Mutating a minibinder against a Paenibacillus thioredoxin family protein

Target, a thioredoxin family protein from Paenibacillus: MRERNQQELRRDIWEGCRLAVLVYTPMCGTCAVAKKMLEIVGHMLQEDIIVQSNINTIPDLVQEYRISSVPALLLFNGESSEPKVIYKMESVQNLLEQIRGVCR

Starting binder, a 78-residue miniprotein: PDELVDALLAVLRADPAEFLNSFALTVNSGTLSPERAKRVLRRIYSGEFSPDTVARYYRALPDDPEGQRAIERVRRAQ

Folding the sequences together gives this model.
Amino acid sequence: MRERNQQELRRDIWEGCRLAVLVYTPMCGTCAVAKKMLEIVGHMLQEDIIVQSNINTIPDLVQEYRISSVPALLLFNGESSEPKVIYKMESVQNLLEQIRGVCR
Amino acid sequence: PDELVDALLAVLRADPAEFLNSFALTVNSGTLSPERAKRVLRRIYSGEFSPDTVARYYRALPDDPEGQRAIERVRRAQ
């Protein structure tokens, strides 16, 4: 899963890329599980659109998008700079449906 | 060196019920080939997982008929 910092994410968002961004911290057990679930999801997608970002490297985006906890999944549909934000990593199937429904 | 197999087994350690759902989903969609699915199953039964993980896995099976059907289909695919 590719790592992105704040500058890289801002460029991808500005360019209108479709993205699913896992926001995490390194010492977070639930983040590690979410990452594995999203790796499974990535194998079921035709496009490589799932990336990860350490919350400590994106302070301005955290404030802009009001990210309140980790893990958080930000879904960018390529049309708006405002993502859909998901905090509940319910299941691989739910995450797959959410990503397909927003990021297409 | 198989990221999907390793991810499925990592999910098993954390949440055996989610493993069963994900295993069925990847098998039924064709994302996980029968050969790779057999490797996942062999590793579960190999003794490499803690007794607690294995007990939780067996406890989750009765509640997941789709997971049971996916496992049986993989066992028959020889």
């Amino acid at each position: 899963m590719r790592e992105r910092n704040q500058q890289e994410l801002r460029r991808d968002i500005w360019e209108g890329c479709r993205l699913a961004v896992l926001v995490y911290t390194p010492m977070c057990g639930t983040c590690a599980v979410a990452k594995k679930m999203l790796e499974i999801v990535g194998h079921m997608l035709q496009e490589d659109i799932i990336v990860q970002s350490n919350i400590n490297t994106i302070p301005d985006l955290v404030q802009e998008y009001r990210i309140s906890s980790v893990p958080a999944l930000l879904l960018f549909n390529g049309e708006s700079s405002e993502p859909k934000v998901i905090y509940k990593m319910e299941s691989v199937q739910n995450l797959l449906e959410q990503i397909r429904g927003v990021c297409r | 060196p198989d990221e999907l197999v390793d991810a499925l087994l990592a999910v098993l350690r954390a949440d055996p019920a989610e493993f069963l759902n994900s295993f069925a989903l990847t098998v039924n969609s064709g994302t996980l080939s029968p050969e790779r699915a057999k490797r996942v199953l062999r590793r579960i039964y190999s003794g490499e997982f803690s007794p607690d993980t294995v007990a939780r896995y067996y406890r989750a099976l009765p509640d997941d008929p789709e997971g049971q059907r996916a496992i049986e289909r993989v066992r028959r695919a020889q």

The site was largely helical. One stretch of the target presented Val33, Lys36, Met37, Glu39, Ile40, His43 and Met44, and a second ran from the loop residues Glu90 and Ser91 into the helical Val92, Gln93 and Leu96. The binder laid its first helix along the first stretch, while its second helix bridged the two, with Glu18 hydrogen bonding to the backbone of target Val92.

Every structure and outcome here came from computation, with nothing measured in a laboratory. Each design carried mutations in the binder and was compared with the running best, initially the starting sequence.

Design 1. Glu3Gln with Thr31Tyr ranked lower than the start. In the binder's first helix, Glu3 had lain against target Glu39 and hydrogen bonded to target His43; glutamine removed the like-charge pairing but only packed against the histidine. In the binder's loop, Tyr31 covered target His43 and Met44, as threonine had. The lost hydrogen bond may have mattered, but the two mutations could not be separated.

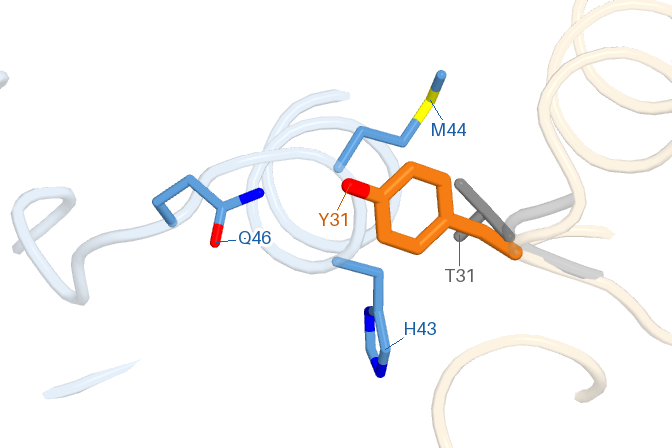
Thr31Tyr near target His43, Met44 and Gln46, with the old side chain gray, the new one orange and target residues blue. Each close-up shows one of several predicted models, with close polar atoms joined by dashes; the description keeps to bonds found in a majority of the models.

Design 2. With Leu4Gln, predicted affinity decreased sharply. Leucine had packed from the first helix against target Ile40 and His43, whereas the mutant could not be placed on the target with confidence. A polar amide was probably a poor substitute against the hydrocarbon side chain of isoleucine.

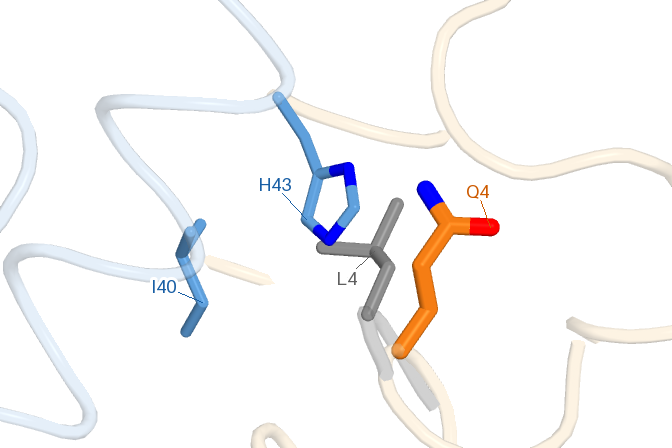
Leu4Gln beside target Ile40 and His43.

Design 3. Thr31Arg was predicted to impair binding. Arginine kept the loop's contact with target Met44 and reached a hydrogen bond with target Gln46, but left target His43; binder Leu25 also came away from target Val92. An exposed hydrogen bond competes with water, and this one apparently did not repay the lost packing.

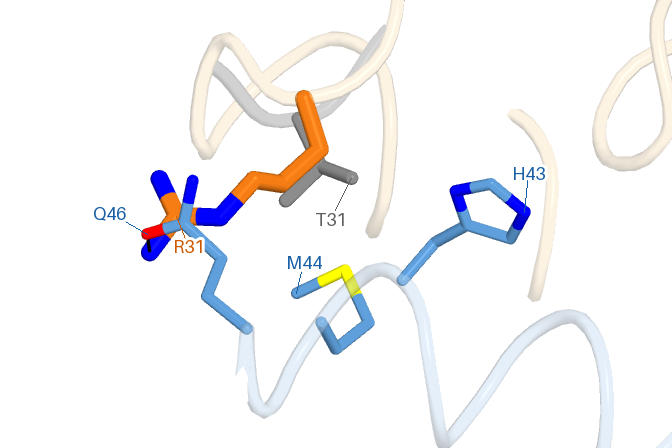
Thr31Arg with target His43, Met44 and Gln46.

Design 4. Glu66Arg left predicted affinity about unchanged. In the binder's fifth helix, glutamate had made no lasting target contact, and arginine merely grazed target Gln93. The charge reversal probably lay too far out to matter, and it was not kept.

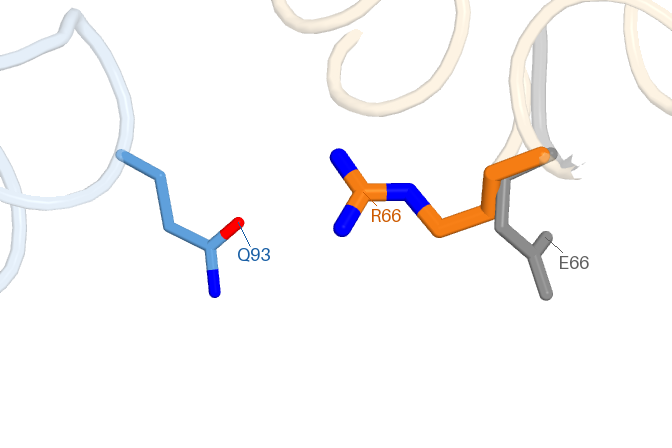
Glu66Arg and target Gln93.

Design 5. Predicted affinity was lower with Leu25Phe. From the second helix, leucine had touched target Met44, Val92 and Gln93. Phenylalanine retained these and added target Leu96, but binder Thr26 lost target Met44 and binder Glu3 no longer packed on target Glu39. The ring may have fitted this hydrophobic patch less well despite its longer reach.

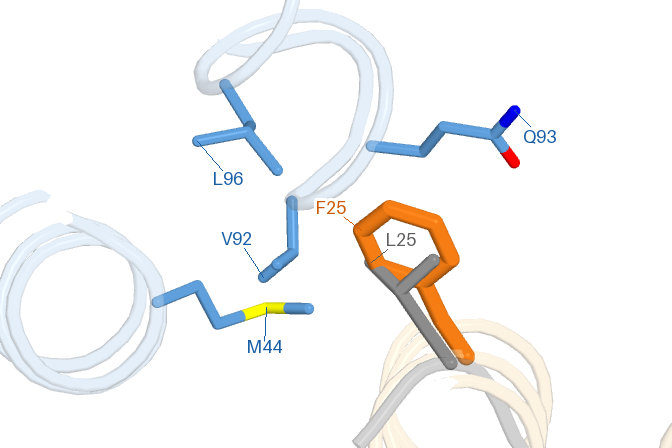
Leu25Phe among target Met44, Val92, Gln93 and Leu96.

Design 6. Thr26Ala ranked lower. Threonine, in the second helix, had rested on target Met44, which the shorter alanine scarcely reached. Lost packing was a plausible cause, though an uncertain one, since the same contact had vanished in design 4 at no evident cost.

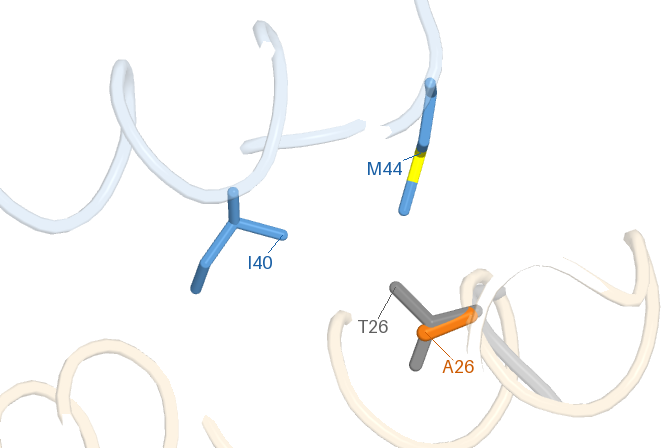
Thr26Ala near target Ile40 and Met44.

Design 7. Together, Glu3Pro and Ala7Ile were predicted to impair binding severely. Ala7 had sat against target Ile40 in the first helix. The mutant docked differently, with Pro3 on target Val62 and Ile7 on target Ile55, Ser68, Ser69 and Val70. Proline could not make glutamate's hydrogen bond, and isoleucine may have crowded the original site, so either could have prompted the move.

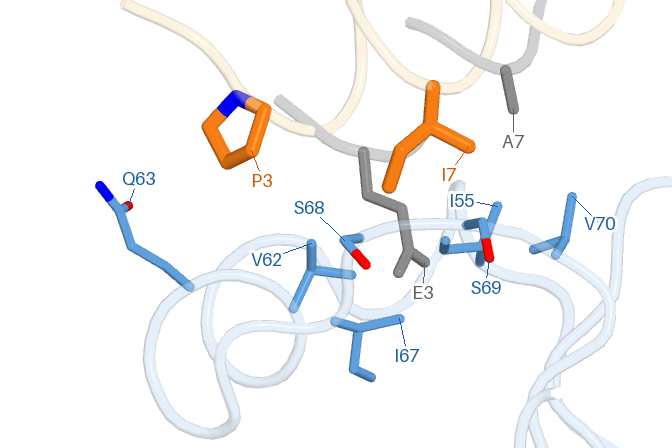
Ala7Ile and Glu3Pro, with the old binder laid onto the new pose, near target Ile55, Val62 and Ser68 to Val70.

Design 8. Leu25Ile decreased predicted affinity. Isoleucine met the same target residues as leucine, Met44, Val92 and Gln93, so the contacts offered no explanation. Taken with the phenylalanine result, this suggested that leucine's shape mattered as well as its hydrophobicity.

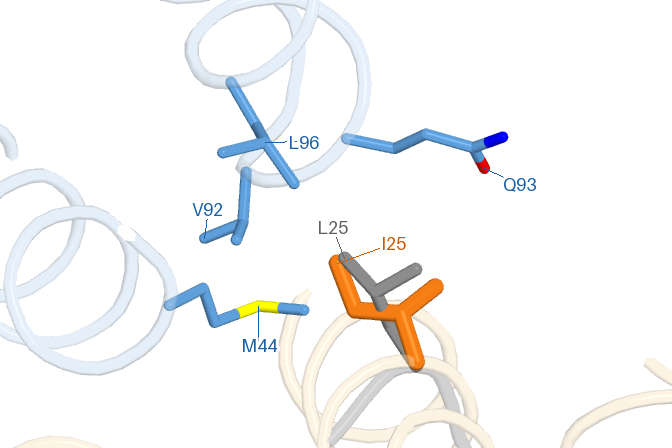
Leu25Ile among target Met44, Val92, Gln93 and Leu96.

Design 9. Ala7Asn ranked far lower. Asparagine kept alanine's contact with target Ile40, added target Lys36 and hydrogen bonded to target Glu39, while binder Glu3 and Thr26 lost packing contacts. The new bond probably could not offset putting a larger, polar group where the helices approached closely. Asparagine also favors helices less than alanine does.

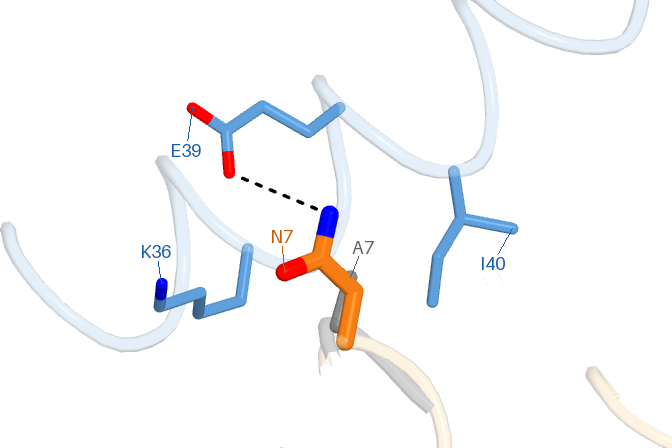
Ala7Asn with target Lys36, Glu39 and Ile40.

Design 10. Predicted affinity fell steeply when Leu4Arg was combined with Ala7Leu. Both original side chains had lain on target Ile40, and no reliable docking remained. Charge at position 4 and bulk at position 7 were each plausible causes.

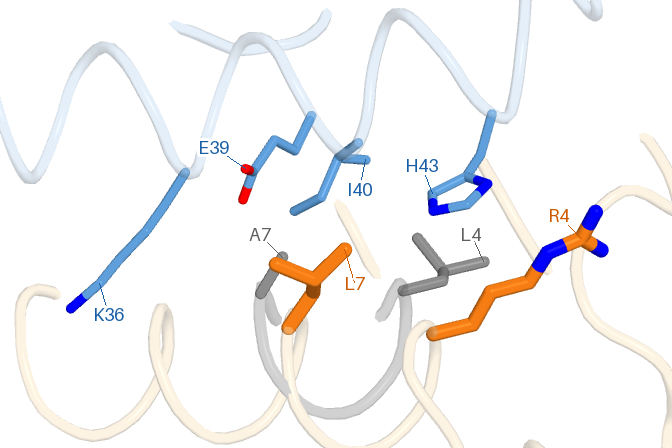
Leu4Arg and Ala7Leu near target Lys36, Glu39, Ile40 and His43.

Design 11. For Glu3Ala, predicted affinity was lower. Alanine only brushed target His43, giving up the hydrogen bond to it and the packing against target Glu39. Those interactions seemed to be worth more than relief from a neighboring negative charge.

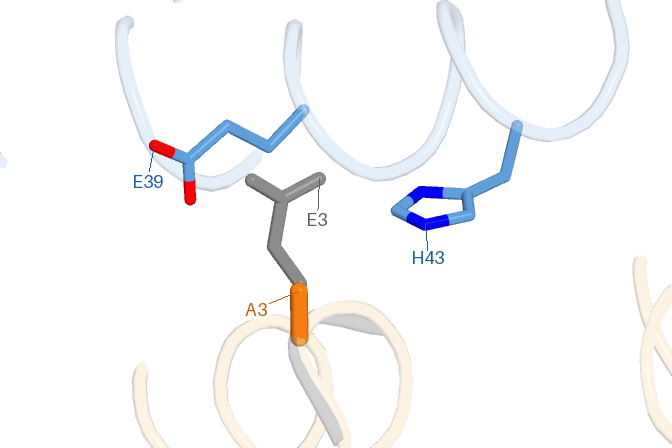
Glu3Ala beside target Glu39 and His43.

Design 12. The pair Glu3Gln and Ala7Gln ranked far below the running best. No convincing complex formed in the prediction, where Glu3 had bonded to target His43 and Ala7 had touched target Ile40. Glutamine at position 3 had still docked in design 1, which cast suspicion on the larger residue at position 7 without isolating it.

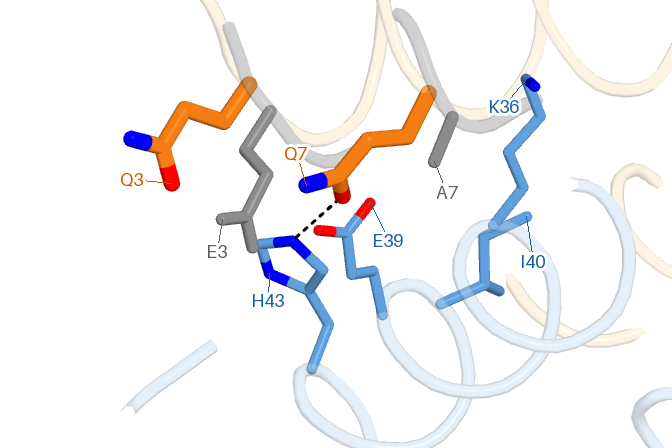
Glu3Gln and Ala7Gln near target Lys36, Glu39, Ile40 and His43.

Design 13. Ser22Phe with Thr31Tyr was predicted to impair binding greatly. Ser22, in the second helix, had touched target Val92, and Thr31 had covered target His43 and Met44; the mutant's placement was too uncertain to assign contacts. Since Tyr31 had also docked in design 1, crowding by the ring at position 22 was the likelier, though unproven, cause.

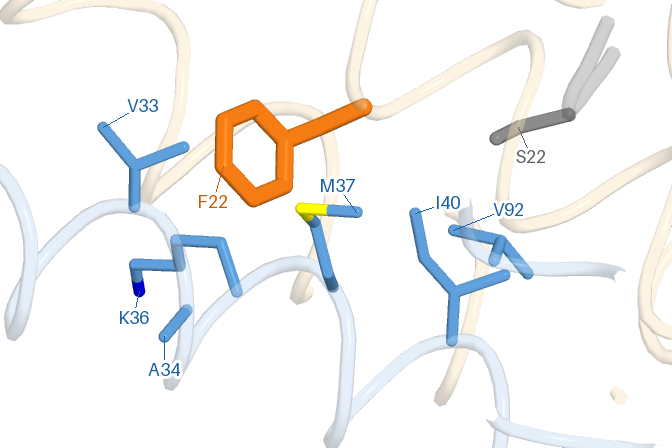
Ser22Phe, laid onto the earlier design's pose, near target Val33, Lys36, Met37, Ile40 and Val92.

Design 14. Ala14Gln lowered predicted affinity. At this first-helix position, both residues packed against target Val33, so the contacts did not account for the drop. A methyl group may simply have suited valine better than a long polar side chain.

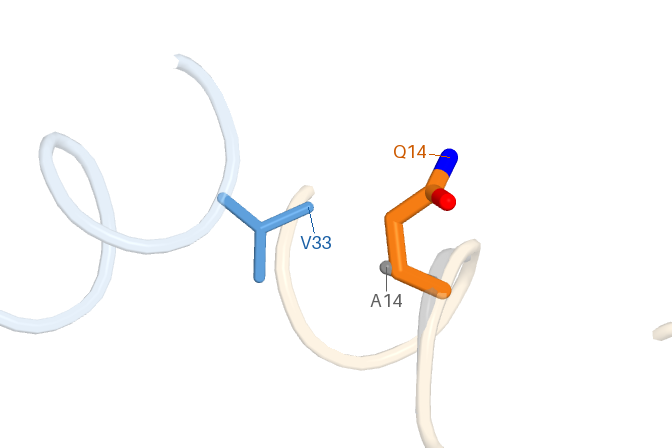
Ala14Gln beside target Val33.

Design 15. With Ser22Ala and Val54Met, predicted affinity increased. Alanine kept serine's contact with target Val92, although binder Leu25 lost its own. Position 54, in the fourth helix, had no consistent target contact before or after. Removing a hydroxyl beside valine could have helped, as could alanine's preference for helices or an internal effect of methionine. Neither mutation was tested alone, and both were carried forward as the running best.

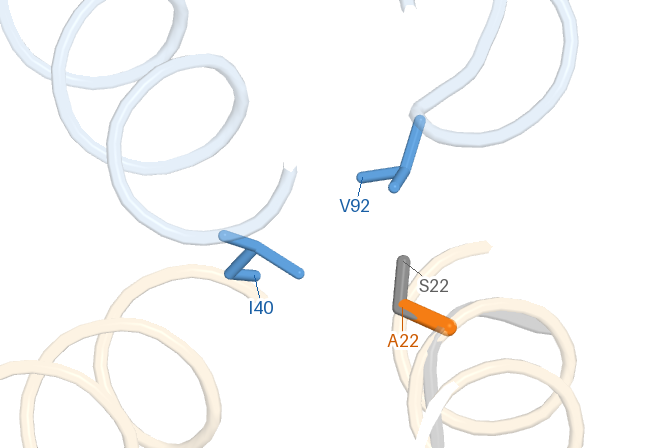
Ser22Ala near target Ile40 and Val92.

Design 16. Arg75Glu ranked higher than design 15. Neither side chain at this fifth-helix position stayed in touch with the target, so the contacts left the gain unexplained; an effect on overall charge or the binder's fold was possible. The mutation joined the running best.

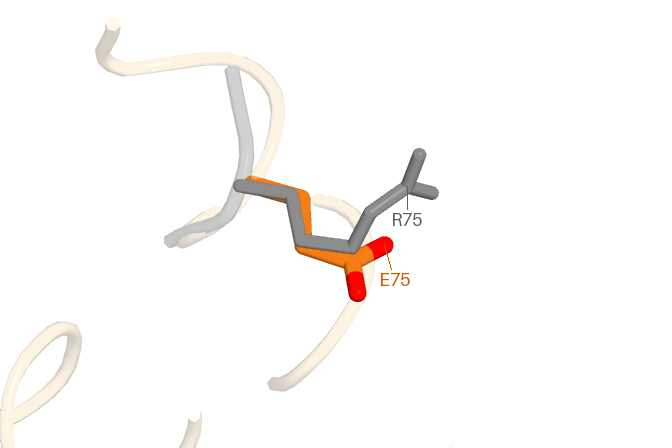
Arg75Glu, with no target residue close enough to be drawn.

Design 17. Predicted affinity was much lower with Leu8Tyr and Glu18Ser than for design 16. Tyrosine, like leucine, packed from the first helix on target Ile40. Serine gave up glutamate's packing on target Met37 and Ser91 and its hydrogen bond to the target Val92 backbone, only skimming target Glu90. Binder Glu3 lost its contacts too, and new hydrogen bonds from binder Asn21 to target Gln93 and from the binder Thr31 backbone to target His43 did not compensate. Either mutation could have shifted the fit.

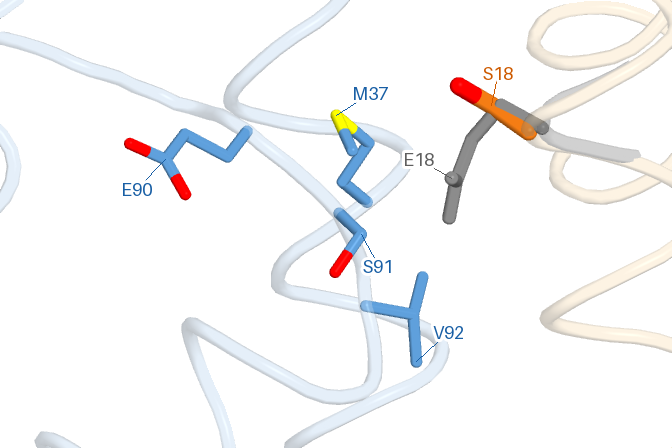
Glu18Ser with target Met37, Glu90, Ser91 and Val92.

Design 18. Leu4Tyr caused a large decrease in predicted affinity. Leucine's packing on target Ile40 and His43 gave way to a complex with no dependable arrangement. The bulky ring and its hydroxyl probably could not occupy the same space.

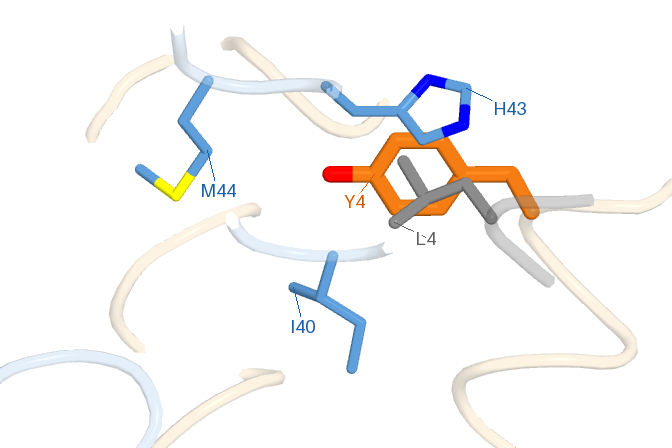
Leu4Tyr, laid onto the earlier design's pose, near target Ile40, His43 and Met44.

Design 19. Leu4Met ranked lower than the running best. Methionine preserved the contacts with target Ile40 and His43, though binder Val11 lost target Lys36. This was the mildest loss at position 4, suggesting that an unbranched hydrophobic chain could stand in for leucine but fitted less snugly.

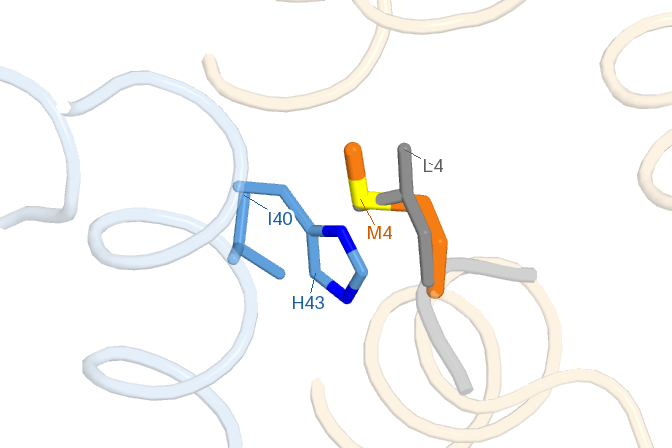
Leu4Met beside target Ile40 and His43.

The best overall was design 16, which carried Ser22Ala, Val54Met and Arg75Glu and ranked far above the start, with a confidently predicted interface.

Final binder: PDELVDALLAVLRADPAEFLNAFALTVNSGTLSPERAKRVLRRIYSGEFSPDTMARYYRALPDDPEGQRAIERVERAQ

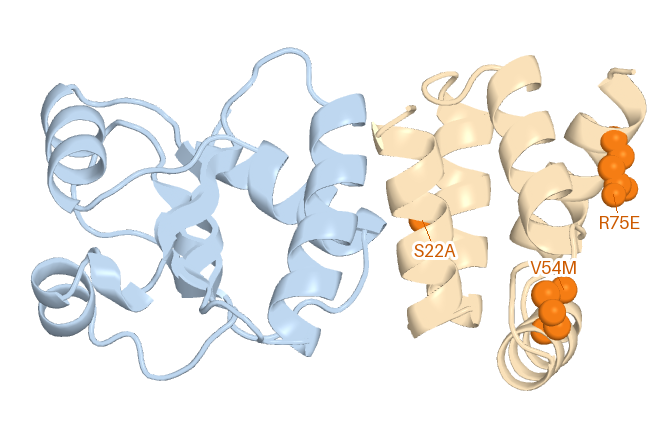
The whole final complex, target pale blue and binder pale orange, with side chains that differ from the start as orange spheres.

For this target, the predictions favored close hydrophobic packing: binder Leu4, Ala7 and Leu8 around target Ile40, and binder Leu25 across target Met44, Val92 and Gln93. Leucine outranked every replacement tried at positions 4 and 25. Small side chains were preferred at binder positions 7 and 14, and probably at 22, where alanine faced target Val92. Threonine was favored at binder positions 26 and 31, near target Met44.

The polar contacts to retain were binder Glu3 to target His43 and, on less direct evidence, binder Glu18 to the target Val92 backbone. Binder Met54 and Glu75 belonged to the favored sequence without steadily touching the target. The predictions argued against polar or aromatic residues at position 4, anything larger than alanine at position 7, and trading an existing close fit for an extra hydrogen bond.